# Side-chain changes in a minibinder against a bacterial alpha-galactosidase

The binder covered a largely hydrophobic β-strand of a bacterial alpha-galactosidase, together with an arginine in the loop that follows it. All structures and binding effects described here were computed, and experiments would be needed to confirm them.

Target sequence: MPIKVAVIGAGSIGFTRRLMRDILTVSELADTIFAFTDISQQNLDMVTQLCRRDIEHNQLPATIEATLDRTRALADADYILCTIRQGGWMPFRWISTYL

Starting binder, 79 residues: ESSFLEALKIAKAPPIILYDEGLYLVINIEPPKKKNKKYKATFYIYKENKKPKFKKIVEEFDSLEEIDKKAFELLEKYQ

Predicted starting complex, target first:
């Protein structure tokens, strides 16, 4: 079964796109379900469009569910990432050791 | 902050990763059990771009709101 990764504050294109790419480099996670949520519909739509294009270009089975509703995005999520401010990104393998 | 607290209530206490200005805070929450009426939260604190030195803090809390307060306190403390 694919895992679900919820991203709160997903409207940061550079960060969210890199996060997605890092996860999808792990072959066991190539079918990950991403749930993107943000307060800005405009930013959410832009990020979702770019990330879906990346998935299609790389012929990956991953999917993105975009919503302004945080409750819907978080439902049954296996991982929750909250981005508060700009900065670097922790490698995904570090995050997975806390599961 | 309401978004973090909402995440805790909805997500059945999966691992939560907070990122703030080069600091990662990974939170594992164990809900109350038959013998223990408190939440047990484990915090792992990691600073980006430094030798991996992380702190592990294990603490019990009466509520998710108190875990939320602790999480933001740690984000400020370890800057």

Initially, binder Pro15, Ile17 and Tyr19, in the first strand, formed backbone hydrogen bonds along target Ile80, Cys82 and Ile84. Binder Asp20 and Glu21 made salt bridges with target Arg85. Each mutant was compared with its parent, the best design up to that point. Throughout, changed residues belong to the binder and their contact partners to the target.

## Ala11→Ser/Pro15→Leu/Leu18→Phe/Tyr24→Ile

In the first strand, Pro15 hydrogen-bonded to the Ile80 backbone and Leu18 lay against Cys82. Ala11, in a loop, and Tyr24, in the second strand, had no lasting contacts. The mutant was predicted to improve binding greatly and became the parent.

The binder shifted, and Ile17 gave up its backbone bonds. Phe18 now paired with Cys82 and Ile84 while contacting Phe15, Leu81 and Thr83. Leu15 met Ile80, Ile24 reached Trp89 and Met90, and Ser11 made only glancing contacts. Greater hydrophobic burial probably helped, although no single change could be credited.

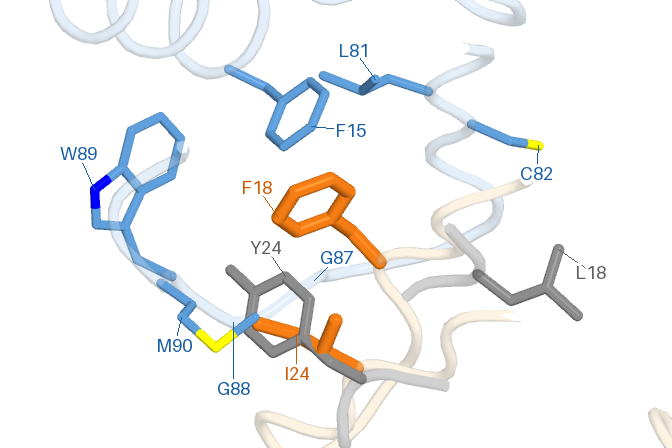
Leu18→Phe and Tyr24→Ile near target Phe15, Leu81, Trp89 and Met90, with old side chains gray, new ones orange and target residues blue. Throughout, dashed lines are the polar contacts of just the one model drawn; some don't hold up in repeat predictions, and the text doesn't count them.

## Tyr46→Gln

Tyr46, in the third strand, rested against Met90. Glutamine was predicted to improve binding and was carried forward. It hydrogen-bonded to Trp94, and the binder moved so that Phe18 reached Ile95 and Val26 reached Tyr98. A slimmer polar side chain may have let the sheet settle against this target helix.

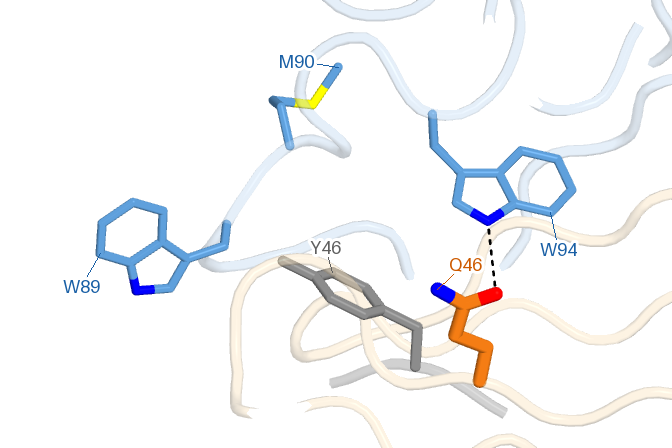
Tyr46→Gln beside target Trp89, Met90 and Trp94.

## Ile16→Val/Glu48→Phe

Ile16, in the first strand, paired with the backbone of Ile80 and Cys82 and contacted Leu81, Trp94 and Tyr98. Loop residue Glu48 touched Pro91 and hydrogen-bonded to the Phe92 backbone. Together, the changes were predicted to impair binding severely.

In a shifted pose, Val16 kept the strand pairing but traded Trp94 and Tyr98 for Ile95, while Phe48 lost the hydrogen bond and met Trp89. Either the shorter reach of valine or the missing polar contact could have been responsible.

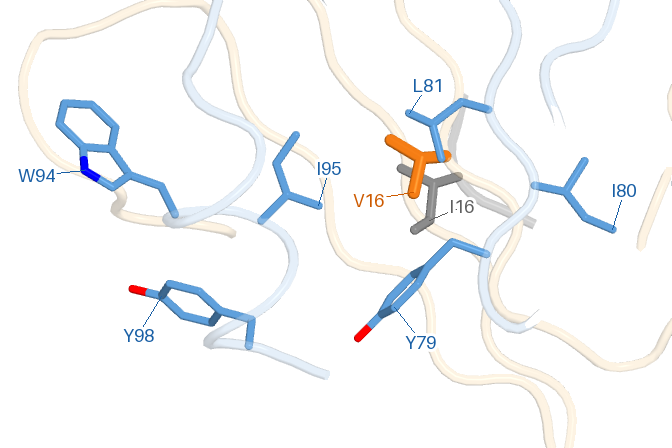
Ile16→Val among target Leu81, Trp94, Ile95 and Tyr98.

## Ala7→Asp/Asp20→Phe/Glu48→Phe/Phe72→Ala

Ala7, in the first helix, grazed Ile8 and Leu74, and Phe72, in the second, grazed Ile84. First-strand Asp20 contacted Arg85 and the Gly87 backbone, while Glu48 engaged Pro91 and Phe92. This combination was predicted to impair binding greatly, and the binder could not be placed reliably. A charge beside hydrophobic residues and the removal of hydrogen-bonding carboxylates were both plausible causes.

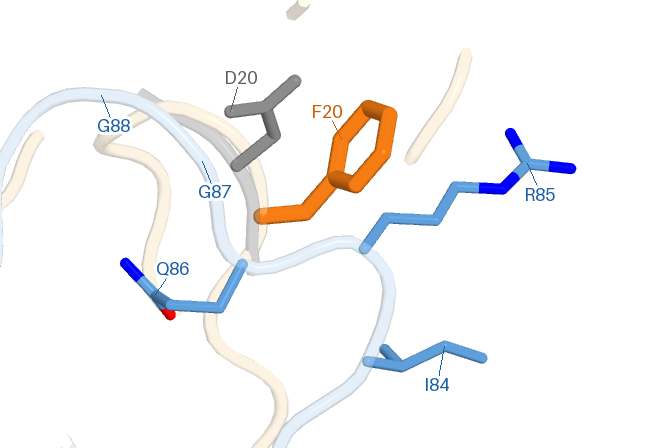
Asp20→Phe, superposed on the parent, near target Ile84, Arg85 and Gly87.

## Phe18→Val/Ile24→Tyr

Phe18 sat among Phe15, Leu81, Trp94 and Ile95, and Ile24 leaned on Trp94. Replacing both was predicted to impair binding sharply. No dependable arrangement of the complex emerged. Valine was probably too small to replace the ring, though the bulkier tyrosine may also have interfered.

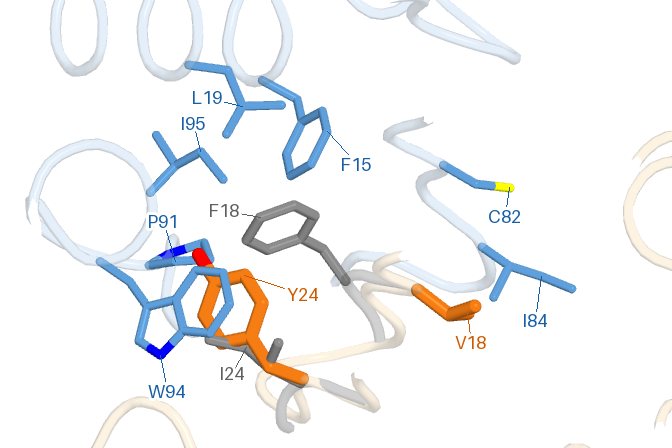
Phe18→Val and Ile24→Tyr, superposed on the parent, with target Phe15, Pro91, Trp94 and Ile95.

## Phe18→Thr

Here Phe18, which joined its hydrophobic contacts to backbone bonds with Cys82 and Ile84, was changed alone. The change was predicted to impair binding. The binder shifted, and Thr18 kept those bonds, added another to Arg85 and touched Phe15 and Trp89, but lost Leu81, Trp94 and Ile95. Backbone pairing apparently could not make up for a large nonpolar side chain.

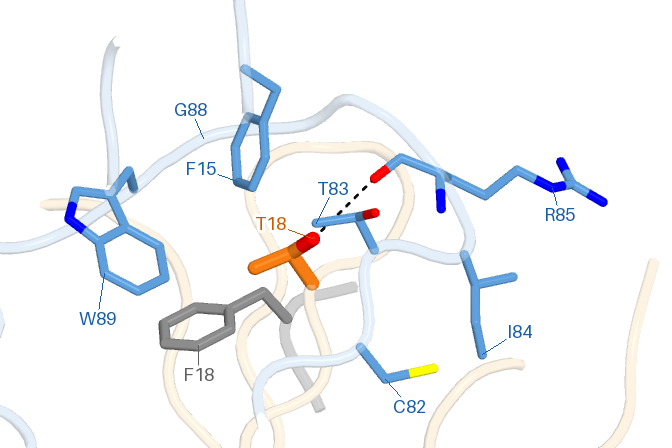
Phe18→Thr with target Phe15, Cys82, Ile84, Arg85 and Trp89.

## Phe18→Leu/Ile24→Tyr/Tyr44→Asn/Gln46→Tyr

Phe18 occupied the hydrophobic patch around Leu81, and Ile24 and Gln46 both engaged Trp94. Tyr44, in the third strand, had no persistent partner. The mutant, which restored the starting residues at positions 18, 24 and 46, was predicted to impair binding greatly.

In the altered pose, Tyr24 hydrogen-bonded to the Pro91 backbone and Tyr46 to Tyr98, while Asn44 stayed unengaged. Leu18 touched Cys82 and Ile84 but lacked the backbone bonds and the ring's partners, losses that seemingly outweighed the new tyrosine contacts.

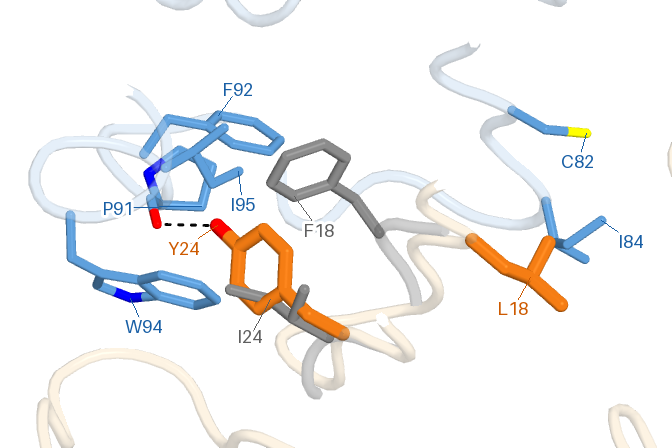
Phe18→Leu and Ile24→Tyr near target Cys82, Ile84, Pro91 and Trp94.

## Ser3→Ala/Phe4→Met

In the first helix, Ser3 brushed Arg70 and Cys82, and Phe4 lay against Cys82 and Ile84. The pair was predicted to improve binding, and this mutant became the parent.

Ala3 only skimmed Ile8 and Arg70, as Met4 did Ile84. Binder Ile17 gained contact with Cys82, while Asp20 lost its bond to Gly87. These contacts did not clearly explain the gain, although alanine generally favors a helix more than serine does.

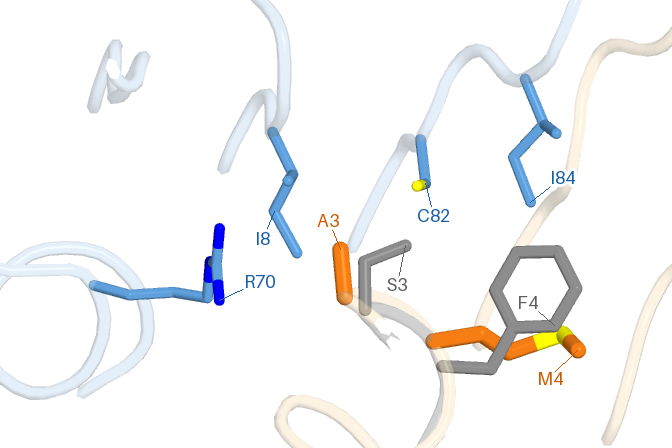
Ser3→Ala and Phe4→Met beside target Ile8, Arg70, Cys82 and Ile84.

## Gln46→Ser

Gln46 hydrogen-bonded to Trp94. Shortening it to serine was predicted to impair binding. Ser46 made only faint contact with Met90, and binder Ile16 lost Trp94 and Tyr98. Since glutamine also outperformed tyrosine, it probably offered a polar group at the appropriate distance without excess bulk.

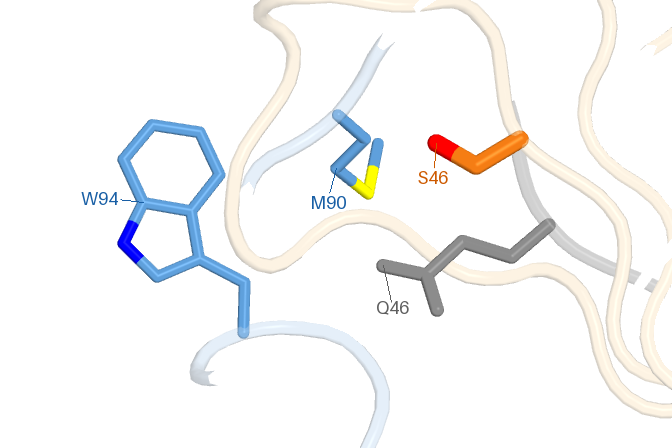
Gln46→Ser with target Met90 and Trp94.

## Gly22→Trp

Gly22, in the second strand, lay just within reach of Trp89. Tryptophan there was predicted to impair binding. It found no stable partner, and although binder Asp20 gained a backbone bond to Ile84, Ile16 lost Trp94 and Tyr98 and Phe18 lost Pro91. The added bulk, or the loss of glycine's flexibility, may have disturbed the sheet's fit.

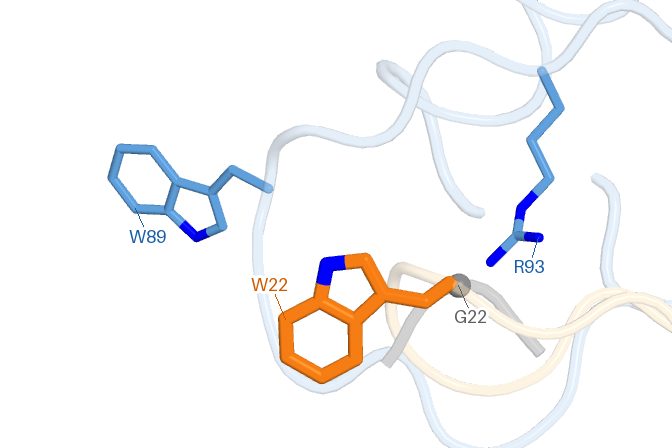
Gly22→Trp near target Trp89 and Arg93.

## Tyr19→Gln

Tyr19, in the first strand, lay across Ile84 and Arg85 and hydrogen-bonded to the arginine. This single change was predicted to impair binding severely. Gln19 retained only Ile84, and the salt bridge from binder Glu76 to Arg85 disappeared. The ring may have both covered the target strand and positioned the arginine.

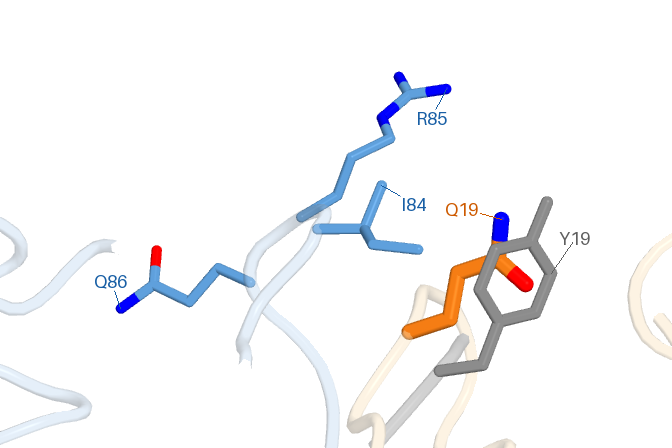
Tyr19→Gln beside target Ile84, Arg85 and Gln86.

## Ala3→Glu/Ile16→Gln/Asn49→Leu/Glu76→Asp

Ala3 lightly touched Ile8 and Arg70, Ile16 nestled among Leu81, Trp94 and Tyr98, and loop residue Asn49 had no regular contact. Glu76, in the second helix, paired with Arg85. The changes were predicted to impair binding greatly, and the binder's position became uncertain. A polar amide in a hydrophobic site was a likely cause, as was the shorter reach of aspartate, but neither was tested alone.

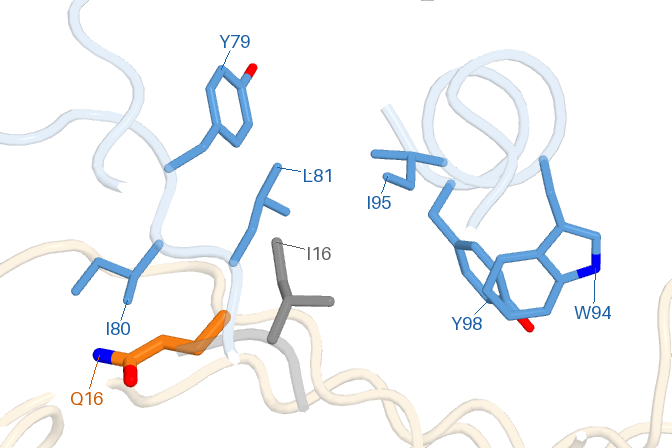
Ile16→Gln among target Leu81, Trp94, Ile95 and Tyr98.

## Ile10→Val/Ala13→Tyr/Phe18→Val/Glu76→Trp

Ile10, in the first helix, contacted Arg70, Thr71 and Leu74, and loop residue Ala13 met Asp78 and Ile80. Phe18 filled its hydrophobic site, and Glu76 bridged to Arg85. This mutant was predicted to impair binding.

The binder adopted a different pose, with Val10 touching only Leu74, Val18 only Ile84, and neither new aromatic residue engaged. Reduced packing and the lost salt bridge probably both contributed.

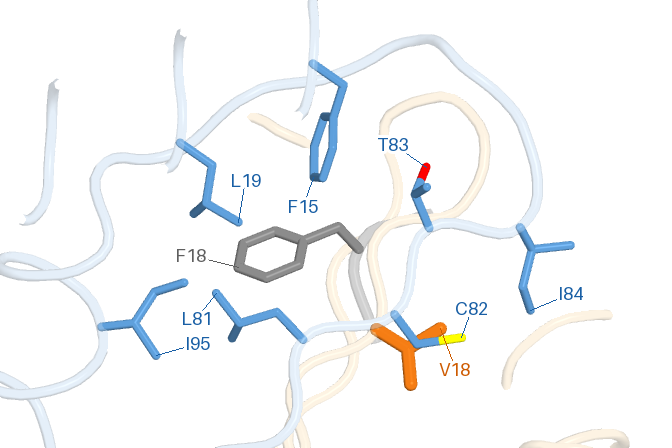
Phe18→Val with target Phe15, Leu19, Leu81, Ile84 and Ile95.

## Ala13→Phe/Gly22→Tyr

Ala13 sat against Asp78 and Ile80, while Gly22 grazed Trp89. Aromatic residues at both sites were predicted to impair binding strongly. The complex could not be modelled with confidence. Both positions may have had little room, consistent with the earlier mutants that enlarged either one.

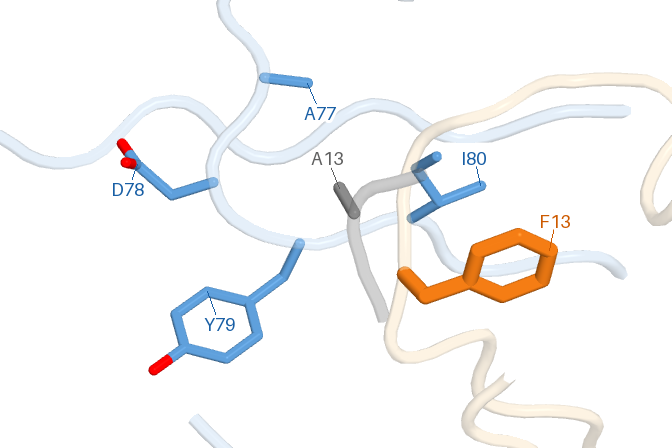
Ala13→Phe near target Ala77, Asp78, Tyr79 and Ile80.

## Ile10→Tyr/Ile17→Tyr

Ile10 contacted Arg70, Thr71 and Leu74, and first-strand Ile17 covered Cys82 and Ile84. The double change was predicted to impair binding greatly. Tyr17 kept its partners, but Tyr10 retained only Thr71. As the binder shifted, Ile16 lost Trp94 and Tyr98, and Phe18 lost its backbone bond to Ile84. The larger rings may have pushed the strand out of position.

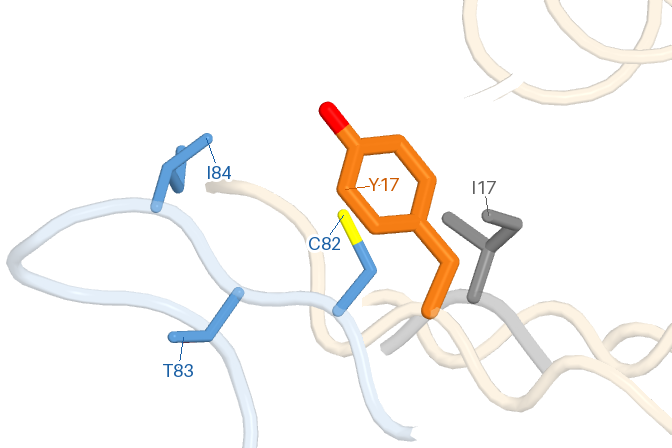
Ile17→Tyr beside target Cys82, Thr83 and Ile84.

## Tyr19→Thr

Tyr19, which covered Ile84 and hydrogen-bonded to Arg85, was replaced by a smaller hydroxyl-bearing residue. Threonine was predicted to impair binding severely. It merely brushed Gln86, and the displaced binder lost contacts at Ile16 and Ile17. As with glutamine, hydrogen-bonding ability seemed insufficient without the ring's reach and surface.

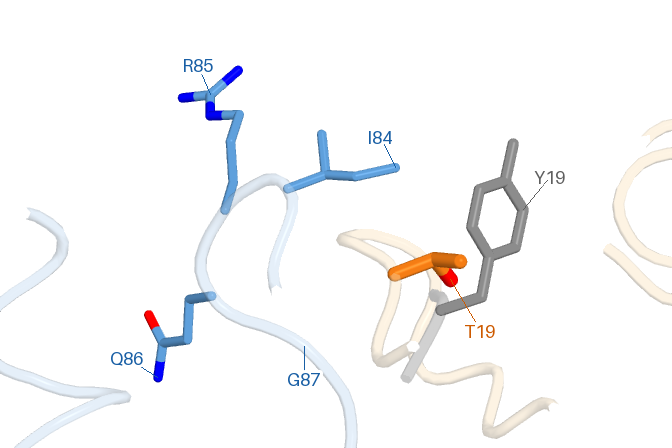
Tyr19→Thr with target Ile84, Arg85, Gln86 and Gly87.

## The resulting design and the target's preferences

The best design carried Ser3→Ala/Phe4→Met/Ala11→Ser/Pro15→Leu/Leu18→Phe/Tyr24→Ile/Tyr46→Gln. These changes were predicted to improve binding greatly over the start, and the interface was modelled with confidence.

Final binder: ESAMLEALKISKAPLIIFYDEGLILVINIEPPKKKNKKYKATFYIQKENKKPKFKKIVEEFDSLEEIDKKAFELLEKYQ

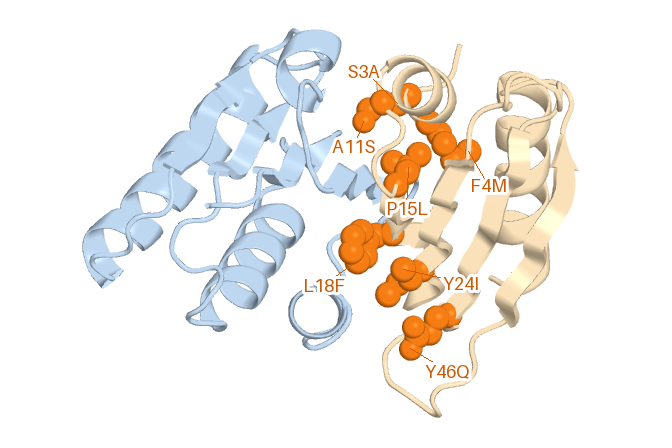
The final complex, with the target pale blue, the binder pale orange and side chains that differ from the start as orange spheres.

The predictions favored a binder strand paired with target Ile80, Cys82 and Ile84, with hydrophobic side chains on both faces. On one face, binder Phe18 reached target Phe15, Leu19, Leu81, Pro91, Trp94 and Ile95, and binder Ile16 met Leu81, Trp94 and Tyr98. On the other, binder Ile17 and Tyr19 covered target Ile84, while Tyr19 and Glu76 held target Arg85. Single changes most directly supported phenylalanine at binder position 18, tyrosine at 19 and glutamine at 46, within hydrogen-bonding reach of target Trp94. Support for isoleucine at 10, 16, 17 and 24 came only from combined changes.

The predictions disfavored smaller residues at binder positions 18 and 19, serine or tyrosine at 46, and bulk at 22. Less certainly, they argued against polarity at 16, aromatic rings at 10, 13, 17 and 24, and replacing the glutamates at 48 and 76.